User: Which surface does this antibody Fv cover on its target, a PDZ domain-containing protein from Blastopirellula marina?

Target: MTSWDLSRQVFGGMRLKDLEPQQRKDLGLSDDQLGLAVRHVGKYGDHAVAQKAGVQVGDVITSIAGIEDNVNESNLLARLANETKRGQEVEVTLLRNGKTQRTNFRLQ

Starting design: VH: EVQLVESGGGLVQPDGSLRLSCAVSGYSDNDFFWINWIRQTPGKGLEWVASVDTDGLASYNPSVKGRITISRDGSKNTFYLQMNSLRAEDTAVYYCAKLDDTDDGPFLGVWGQGTLVTVSS VL: DIQLTQSPSSLSASVGDRVTITCRASKSLTSYGDNYLNWYQQKPGRAPKLLIYAASNLQSGVPSRFSGSGSGTHFTLTISSLQPEDFATYYCQQVKSSLYTFGQGTKVEIK

The predicted pose of the binder on its target:
């Protein structure tokens, strides 16, 4: 299973990227807080789940499925693959334009 | 506007190595996309070989297990297919193609002209 | 792996004929009404060119005589009135799995 398929299954089709230390400071994120920038959001079918939930490129994910600790995308994928089930509704907290927003979507 | 040009094909001995290049132009620095290598032979037709995204994350066809590496340079302009331990069955025309992820579906929307790799038997 | 089998492997037809090519998949290429099947045209010595995506969407710049339909494991490409420039090999391709696969091709020749 490729990372593209896994992103569809546990990320609603998002691809995420680490923030640089200065970017984290500018956003007010603590060293132990999750902060991954949305690099890409899938646009079709099973890959568009996060898009339909309103997630946009440039959003910074600070919580997903209750996970809030500072991990990279690969480790986050692995944790979600192990800790969630197909069809589970997950809550996402994100930063956009300095404001916290919440949304949710169902895992595929 | 987006254009892909392959290079690096040629004649190679069995068990040899070859690096193919895919030069990509006509895209914006903000674009996120995948470059795929597809090869074509009369016997096996079109076969997907490997994919790499603009952040360098790669995926491979199991059929090329351990022999092929796809990568990109830091400028995002050129993508590479490093092929090692080449065999007669690797003889093919190799295309690079850009996957377009659209609201109406993903597809290989832009292809290069192809570059021929011949592994002498 | 999702295997794609095209029918026929080759055909001869006259200009003006209606041509239908089928693609059968070993697993469903449909999820919640969304199809993951594309069609490409390839002329000798040239790269494939996208014709149809998501089973039925016509790519920009492709003549309206081309159409696609189907779902599940059965898909068709139709050329309503074959033209001289339609001599080519046609391939279906699935993008349901990231391990992309292609049909073996259908060569269209004019009588």
């Amino acid at each position: 299973m490729t990372s593209w398929d896994l992103s569809r299954q546990v990320f609603g089709g998002m691809r995420l990227k680490d923030l640089e230390p200065q970017q984290r400071k500018d956003l007010g994120l603590s060293d132990d807080q999750l902060g991954l920038a949305v690099r890409h959001v899938g646009k079709y079918g099973d890959h568009a789940v996060a898009q339909k939930a309103g997630v946009q490129v440039g959003d910074v994910i600070t919580s997903i499925a209750g996970i809030e600790d500072n991990v990279n995308e690969s480790n986050l994928l692995a944790r979600l693959a192990n800790e969630t089930k197909r069809g589970q509704e997950v809550e996402v907290t994100l930063l956009r334009n300095g404001k916290t927003q919440r949304t949710n979507f169902r895992l595929q | 506007e987006v254009q892909l040009v392959e290079s690096g094909g040629g004649l190679v001995q069995p068990d040899g190595s070859l690096r193919l290049s895919c030069a990509v132009s006509g895209y914006s620095d903000n674009d996120f996309f995948w470059i795929n290598w597809i090869r074509q032979t009369p016997g096996k037709g079109l076969e997907w070989v490997a994919s790499v995204d603009t952040d360098g994350l790669a995926s491979y066809n199991p059929s090329v297990k351990g022999r092929i590496t796809i990568s990109r340079d830091g400028s995002k302009n050129t993508f590479y297919l490093q092929m090692n331990s080449l065999r007669a069955e690797d003889t093919a025309v190799y295309y690079c193609a850009k996957l377009d992820d659209t609201d109406d579906g993903p597809f290989l929307g832009v292809w290069g002209q192809g570059t021929l790799v011949t592994v002498s038997s | 792996d999702i295997q794609l089998t095209q029918s026929p492997s080759s055909l001869s037809a006259s200009v003006g004929d209606r041509v239908t090519i089928t693609c059968r998949a070993s697993k469903s290429l449909t999820s919640y009404g969304d199809n993951y099947l594309n069609w490409y045209q390839q002329k000798p010595g040239r790269a494939p060119k996208l014709l149809i995506y998501a089973a039925s969407n016509l790519q920009s710049g492709v003549p309206s005589r081309f159409s696609g339909s189907g779902s599940g494991t059965h898909f068709t490409l139709t050329i309503s009135s074959l033209q001289p420039e339609d001599f080519a090999t046609y391939y279906c391709q699935q993008v349901k799995s990231s391990l992309y696969t292609f049909g073996q091709g259908t060569k269209v020749e004019i009588k």

Reply: It covers the target's N-terminal segment around Trp4, a basic strand patch with Arg15, Arg39 and His40, and the loop around Tyr44. Numbering is sequential along each chain. All structures and outcomes here are computed, not measured.

User: What comes of light Asn35 to Arg with light Ala54 to Gln?

Reply: Light Asn35 makes a backbone hydrogen bond with target Tyr44, which light Ala54 grazes. The modelled interface deteriorates sharply. No reliable pose emerges, perhaps because longer side chains crowd that tyrosine.

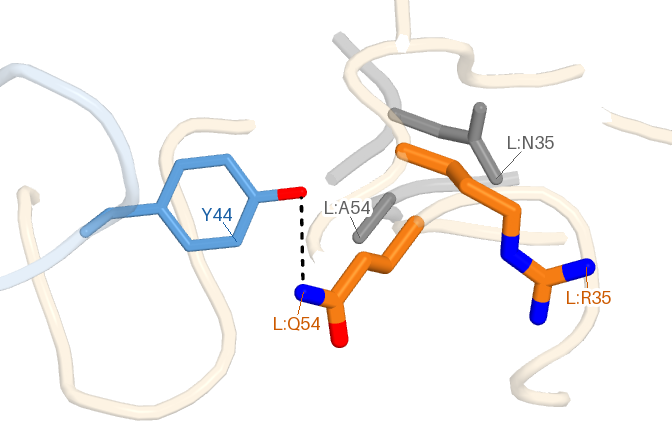
Light Asn35 to Arg and Ala54 to Gln beside target Tyr44, with old side chains gray, new ones orange and target residues blue. Dashes in these pictures mark polar contacts in a single prediction; the text follows the consensus of the predictions, so the two can differ.

User: And heavy Thr54 to Glu with heavy Asp55 to Glu?

Reply: Both original residues hold target Arg39, by a hydrogen bond and a salt bridge respectively. A large deterioration follows, leaving the modelled placement uncertain. Extra negative charge apparently cannot substitute for fit.

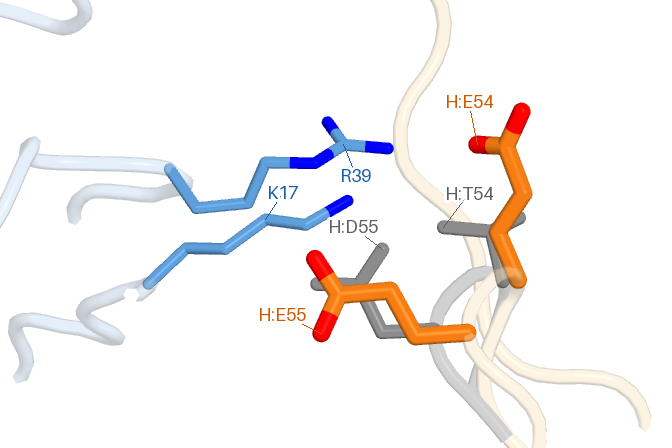
Heavy Thr54 to Glu and Asp55 to Glu, overlaid on the earlier pose near target Lys17 and Arg39.

User: Heavy Asp104 to Glu and light Ser31 to Tyr?

Reply: The aspartate brushes target Tyr44, and the serine hydrogen-bonds to target Asp46. The modelled interface deteriorates greatly, with no dependable pose. A ring may not fit where the small hydroxyl sits.

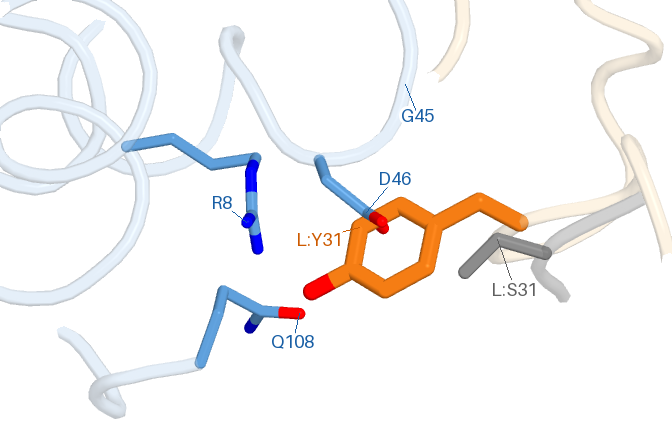
Light Ser31 to Tyr, overlaid on the earlier pose near target Gly45 and Asp46.

User: What about heavy Gly105 to Thr with light Tyr100 to Thr?

Reply: The old residues only skim target Tyr44 and Trp4, respectively. Deterioration of the modelled interface is severe. Contacts offer little explanation, though the heavy loop may need glycine's flexibility.

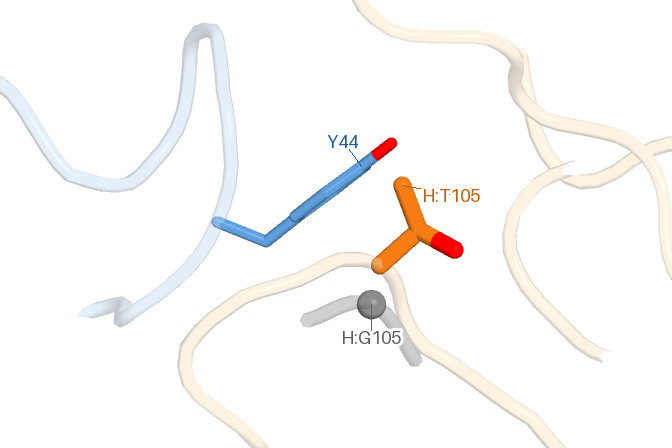
Heavy Gly105 to Thr, overlaid on the earlier pose near target Tyr44.

User: Heavy Asp103 to Glu with light Tyr100 to Ser?

Reply: The aspartate grazes target Lys43, Tyr44 and Gln51, and the tyrosine grazes target Trp4. The modelled interface improves, making this variant the running best. The glutamate stays peripheral and the serine has no lasting contact. Elsewhere, heavy Leu57 gains target Arg15, and heavy Pro106 replaces light Ser98 against target Trp4, so the benefit may be indirect.

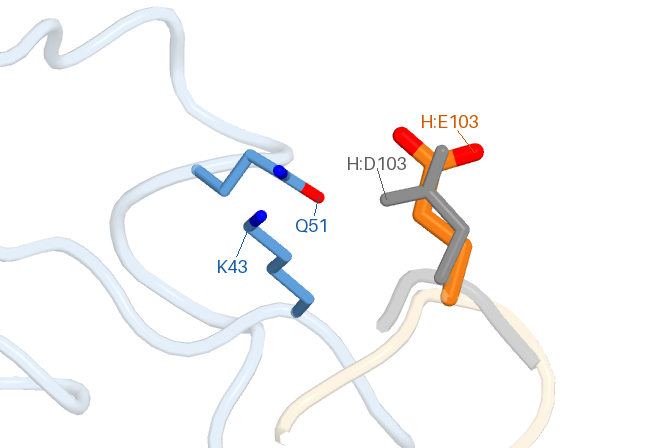
Heavy Asp103 to Glu near target Lys43 and Gln51.

User: Heavy Trp34 to His and heavy Asp101 to Tyr?

Reply: The tryptophan rests against target Trp4 and His40; the aspartate hydrogen-bonds to that histidine and contacts target Lys43. Against the running best, the modelled interface deteriorates steeply. No pose is convincing, possibly because shrinking one central residue and enlarging another spoils the fit.

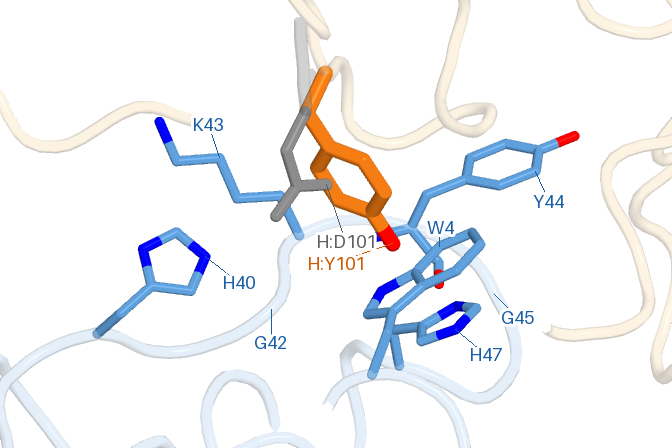
Heavy Asp101 to Tyr, overlaid on the earlier pose near target Trp4, His40 and Lys43.

User: How about heavy Phe32 to Gly with heavy Asp55 to Leu?

Reply: The phenylalanine lies against target Arg15, Arg39 and His40, while the aspartate pairs with target Arg39. The modelled interface deteriorates badly. In a changed pose, glycine holds nothing and leucine grazes target Asp46. Losing both ring and charge probably releases the basic patch.

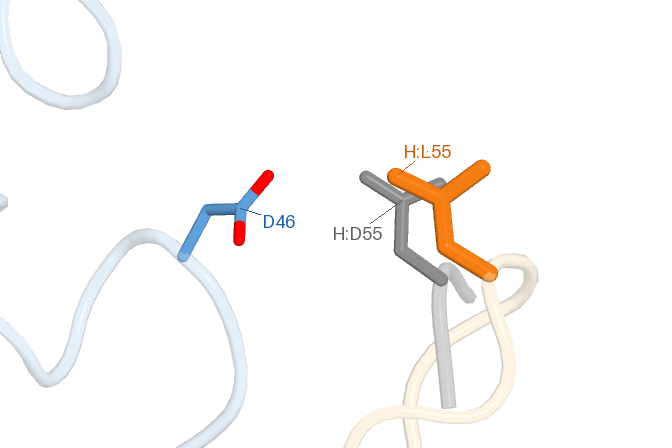
Heavy Asp55 to Leu near target Asp46, with the old binder overlaid on the new pose.

User: Heavy Leu99 to Phe with light Ser100 to Tyr?

Reply: Neither old residue touches the target consistently. The modelled interface improves greatly, and both mutations carry forward. The phenylalanine meets target Trp4, and the restored tyrosine contacts and hydrogen-bonds to target Thr2. Heavy Trp34 and Asp53 gain hydrogen bonds to target Ser3, and heavy Asp31 gains a backbone one with target Arg39. Aromatic packing plausibly seats the N-terminal segment better, though neither mutation can be credited alone.

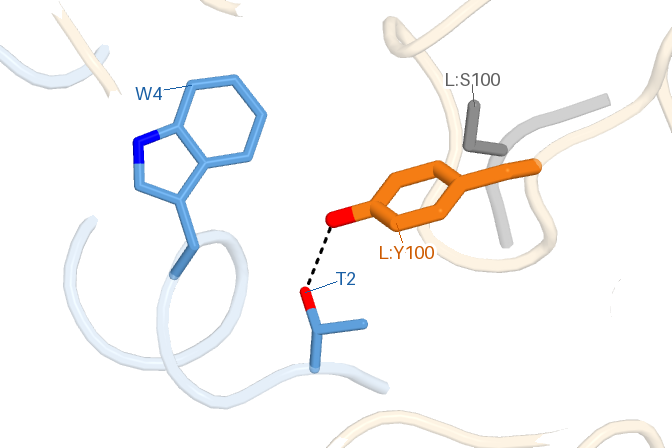
Light Ser100 to Tyr near target Thr2 and Trp4.

User: Heavy Asp55 to Glu and light Ser98 to Pro?

Reply: The aspartate salt-bridges target Arg39; the serine touches target Met1 and hydrogen-bonds to target Asp5. This variant improves the modelled interface and becomes the running best. The glutamate bridges target Lys17 and Arg39 and contacts target Arg15, so its reach may help. Proline rests against target Asp5, which gains a hydrogen bond from light Tyr100. In hindsight, heavy Thr54 to Glu may explain the earlier double-glutamate result, though the backgrounds differ.

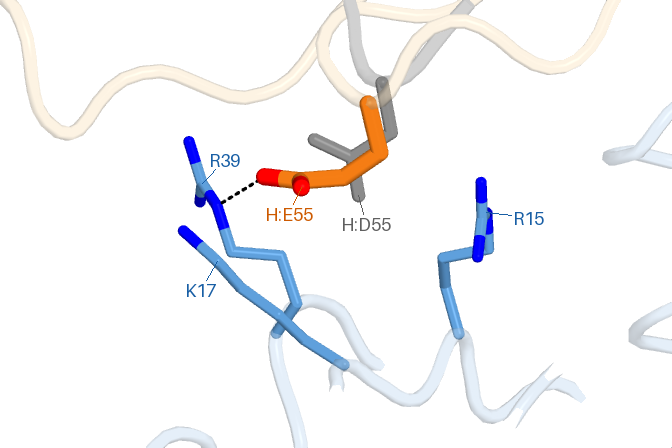
Heavy Asp55 to Glu near target Arg15, Lys17 and Arg39.

User: What follows from heavy Phe32 to Trp with heavy Asp53 to Ala?

Reply: The phenylalanine covers the basic patch; the aspartate salt-bridges target Arg15 and hydrogen-bonds to target Ser3. The modelled interface deteriorates sharply, without a settled pose. Alanine can make neither bond, and the larger ring may crowd the patch.

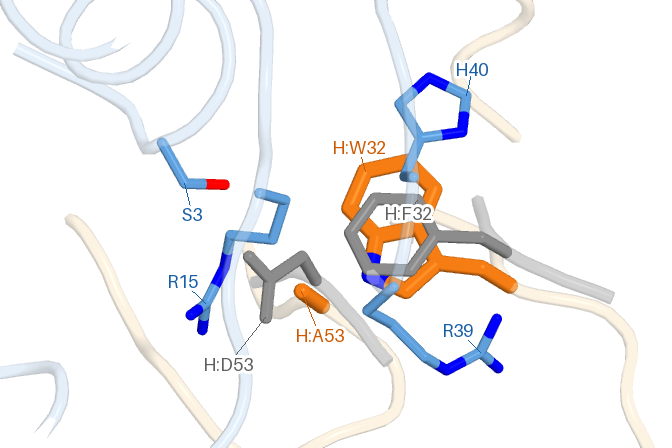
Heavy Phe32 to Trp and Asp53 to Ala, overlaid on the earlier pose near target Ser3, Arg15, Arg39 and His40.

User: Heavy Asp104 to Asn and light Tyr100 to Arg?

Reply: The aspartate skims target Tyr44, and the tyrosine hydrogen-bonds to target Thr2 and Asp5. The modelled interface is essentially unchanged, so the running best stays. Arginine keeps the bond to target Thr2, salt-bridges target Asp5 and contacts target Trp4, apparently an even trade.

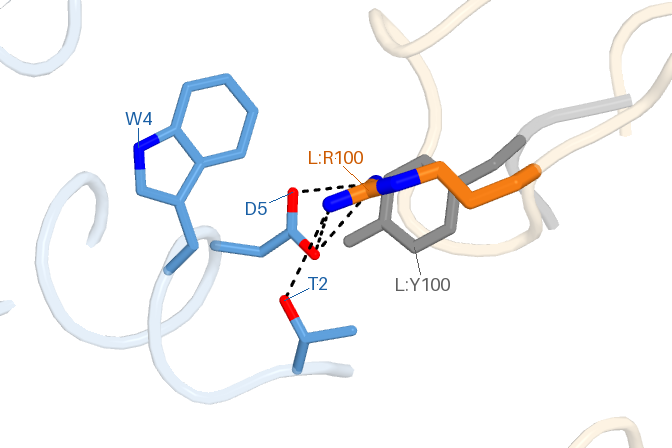
Light Tyr100 to Arg near target Thr2, Trp4 and Asp5.

User: Heavy Leu57 to Trp with light Tyr36 to Ala?

Reply: The leucine touches target Ser3 and Arg15; the tyrosine lies against target Tyr44 and hydrogen-bonds to target Asp46's backbone. There is a large deterioration in the modelled interface. Tryptophan reaches target Met1, Thr2, Ser3, Leu6 and Leu77, and light Tyr32 gains target Asp46 and Gln108, but alanine holds nothing. These gains seemingly cannot replace the lost contacts.

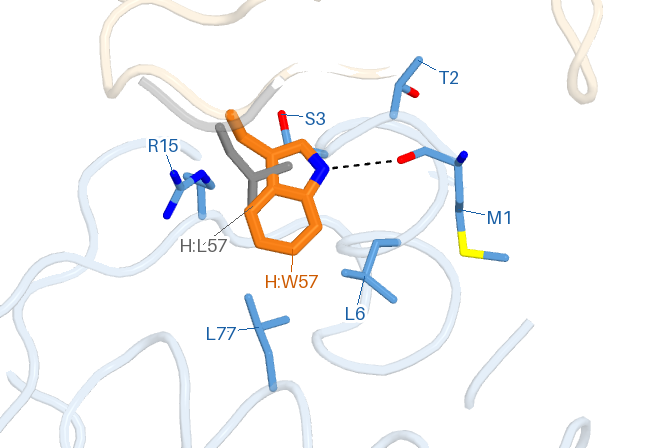
Heavy Leu57 to Trp near target Met1, Ser3, Leu6 and Leu77.

User: And heavy Asp53 to Trp with light Val95 to Tyr?

Reply: The aspartate links target Ser3 and Arg15, while the valine brushes target Trp4. The modelled interface deteriorates severely. Placement becomes unreliable, plausibly through added bulk and a lost salt bridge.

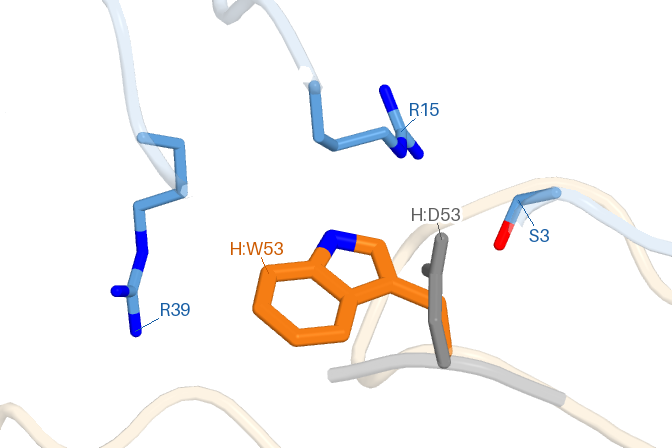
Heavy Asp53 to Trp, overlaid on the earlier pose near target Ser3, Arg15 and Arg39.

User: Heavy Asp31 to Tyr and heavy Phe32 to Asp?

Reply: Heavy Asp31 has a backbone hydrogen bond with target Arg39, beside the phenylalanine on the basic patch. Here the modelled interface deteriorates greatly. The binder shifts, leaving the tyrosine idle and the new aspartate against target Tyr44, near the like-charged target Asp5. The ring's packing is probably missed.

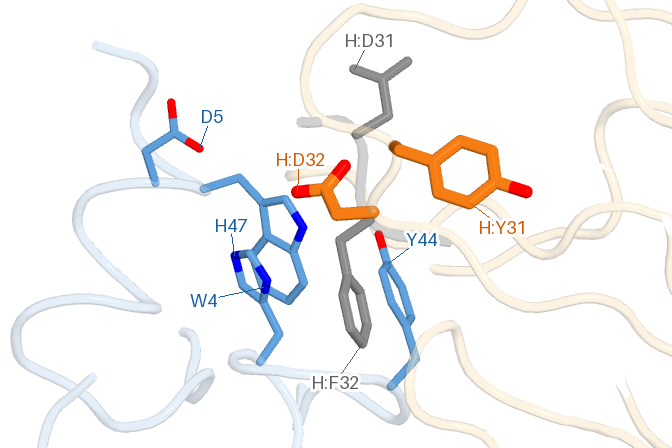
Heavy Asp31 to Tyr and Phe32 to Asp with target Asp5 and Tyr44, the old binder overlaid on the new pose.

User: Heavy Ser51 to Asn with heavy Asp53 to Val?

Reply: The serine grazes target Thr2, and the aspartate holds target Ser3 and Arg15. The modelled interface deteriorates steeply, with no trustworthy pose. Valine's inability to make those polar bonds is a likely contributor.

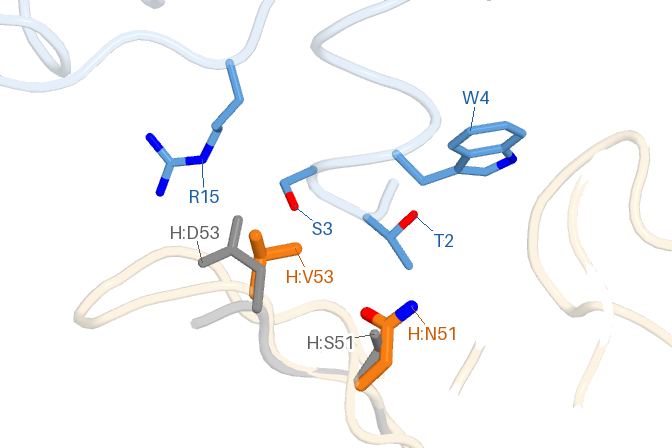
Heavy Ser51 to Asn and Asp53 to Val, overlaid on the earlier pose near target Thr2, Ser3 and Arg15.

User: What about heavy Glu55 to Lys with heavy Gly105 to Ala?

Reply: The glutamate pairs with target Lys17 and Arg39; the glycine skims target Tyr44. The result is a major deterioration of the modelled interface. In a different pose, lysine merely brushes target Asp5 and alanine has no stable contact. The basic patch probably repels the reversed charge.

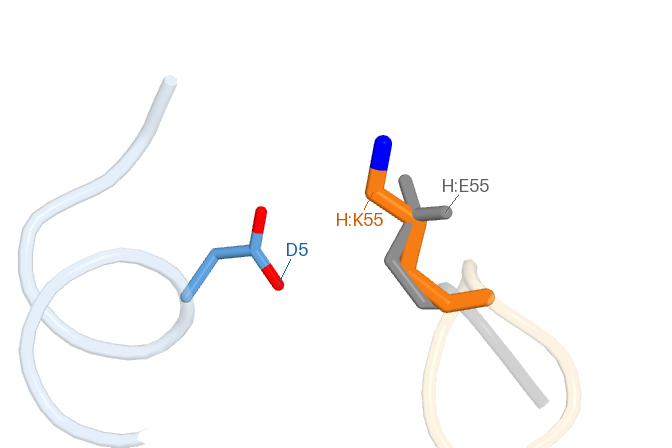
Heavy Glu55 to Lys near target Asp5, with the old binder overlaid on the new pose.

User: Which design is best overall?

Reply: It carries heavy Asp55 to Glu, Leu99 to Phe and Asp103 to Glu, plus light Ser98 to Pro, with light Tyr100 restored. Its modelled interface is confident and greatly improved over the start.

Final design: VH: EVQLVESGGGLVQPDGSLRLSCAVSGYSDNDFFWINWIRQTPGKGLEWVASVDTEGLASYNPSVKGRITISRDGSKNTFYLQMNSLRAEDTAVYYCAKFDDTEDGPFLGVWGQGTLVTVSS VL: DIQLTQSPSSLSASVGDRVTITCRASKSLTSYGDNYLNWYQQKPGRAPKLLIYAASNLQSGVPSRFSGSGSGTHFTLTISSLQPEDFATYYCQQVKSPLYTFGQGTKVEIK

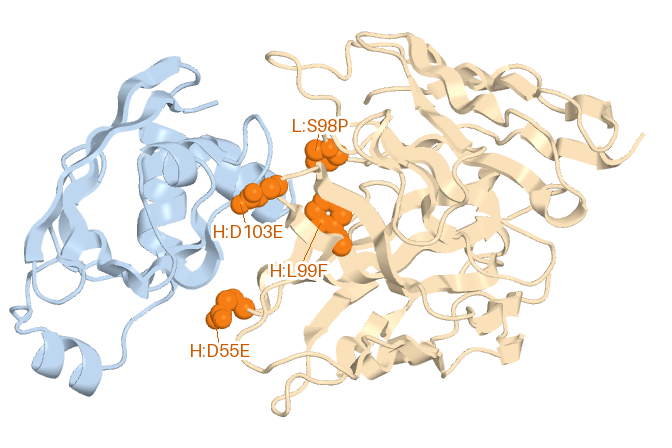
The final complex, with the target pale blue, the binder pale orange and side chains differing from the start as orange spheres.

User: What does this target want from a binder?

Reply: The mutations come in pairs, so individual roles are inferred. At the target's basic patch, the predictions favor acidic heavy Asp53 and Glu55 beside aromatic heavy Phe32. Around target Trp4 they favor the rings of heavy Trp34 and Phe99, with heavy Asp101 hydrogen-bonding to target His40. Target Thr2 and Asp5 suit a long hydrogen-bond donor at light position 100, either Tyr or Arg. The target's Tyr44 loop suits small, polar light Ser31 and Asn35 alongside aromatic light Tyr36.

The predictions disfavor positive charge facing the basic patch, stripping away its acidic or aromatic partners, and extra bulk at light Ser31, light Asn35 or heavy Gly105.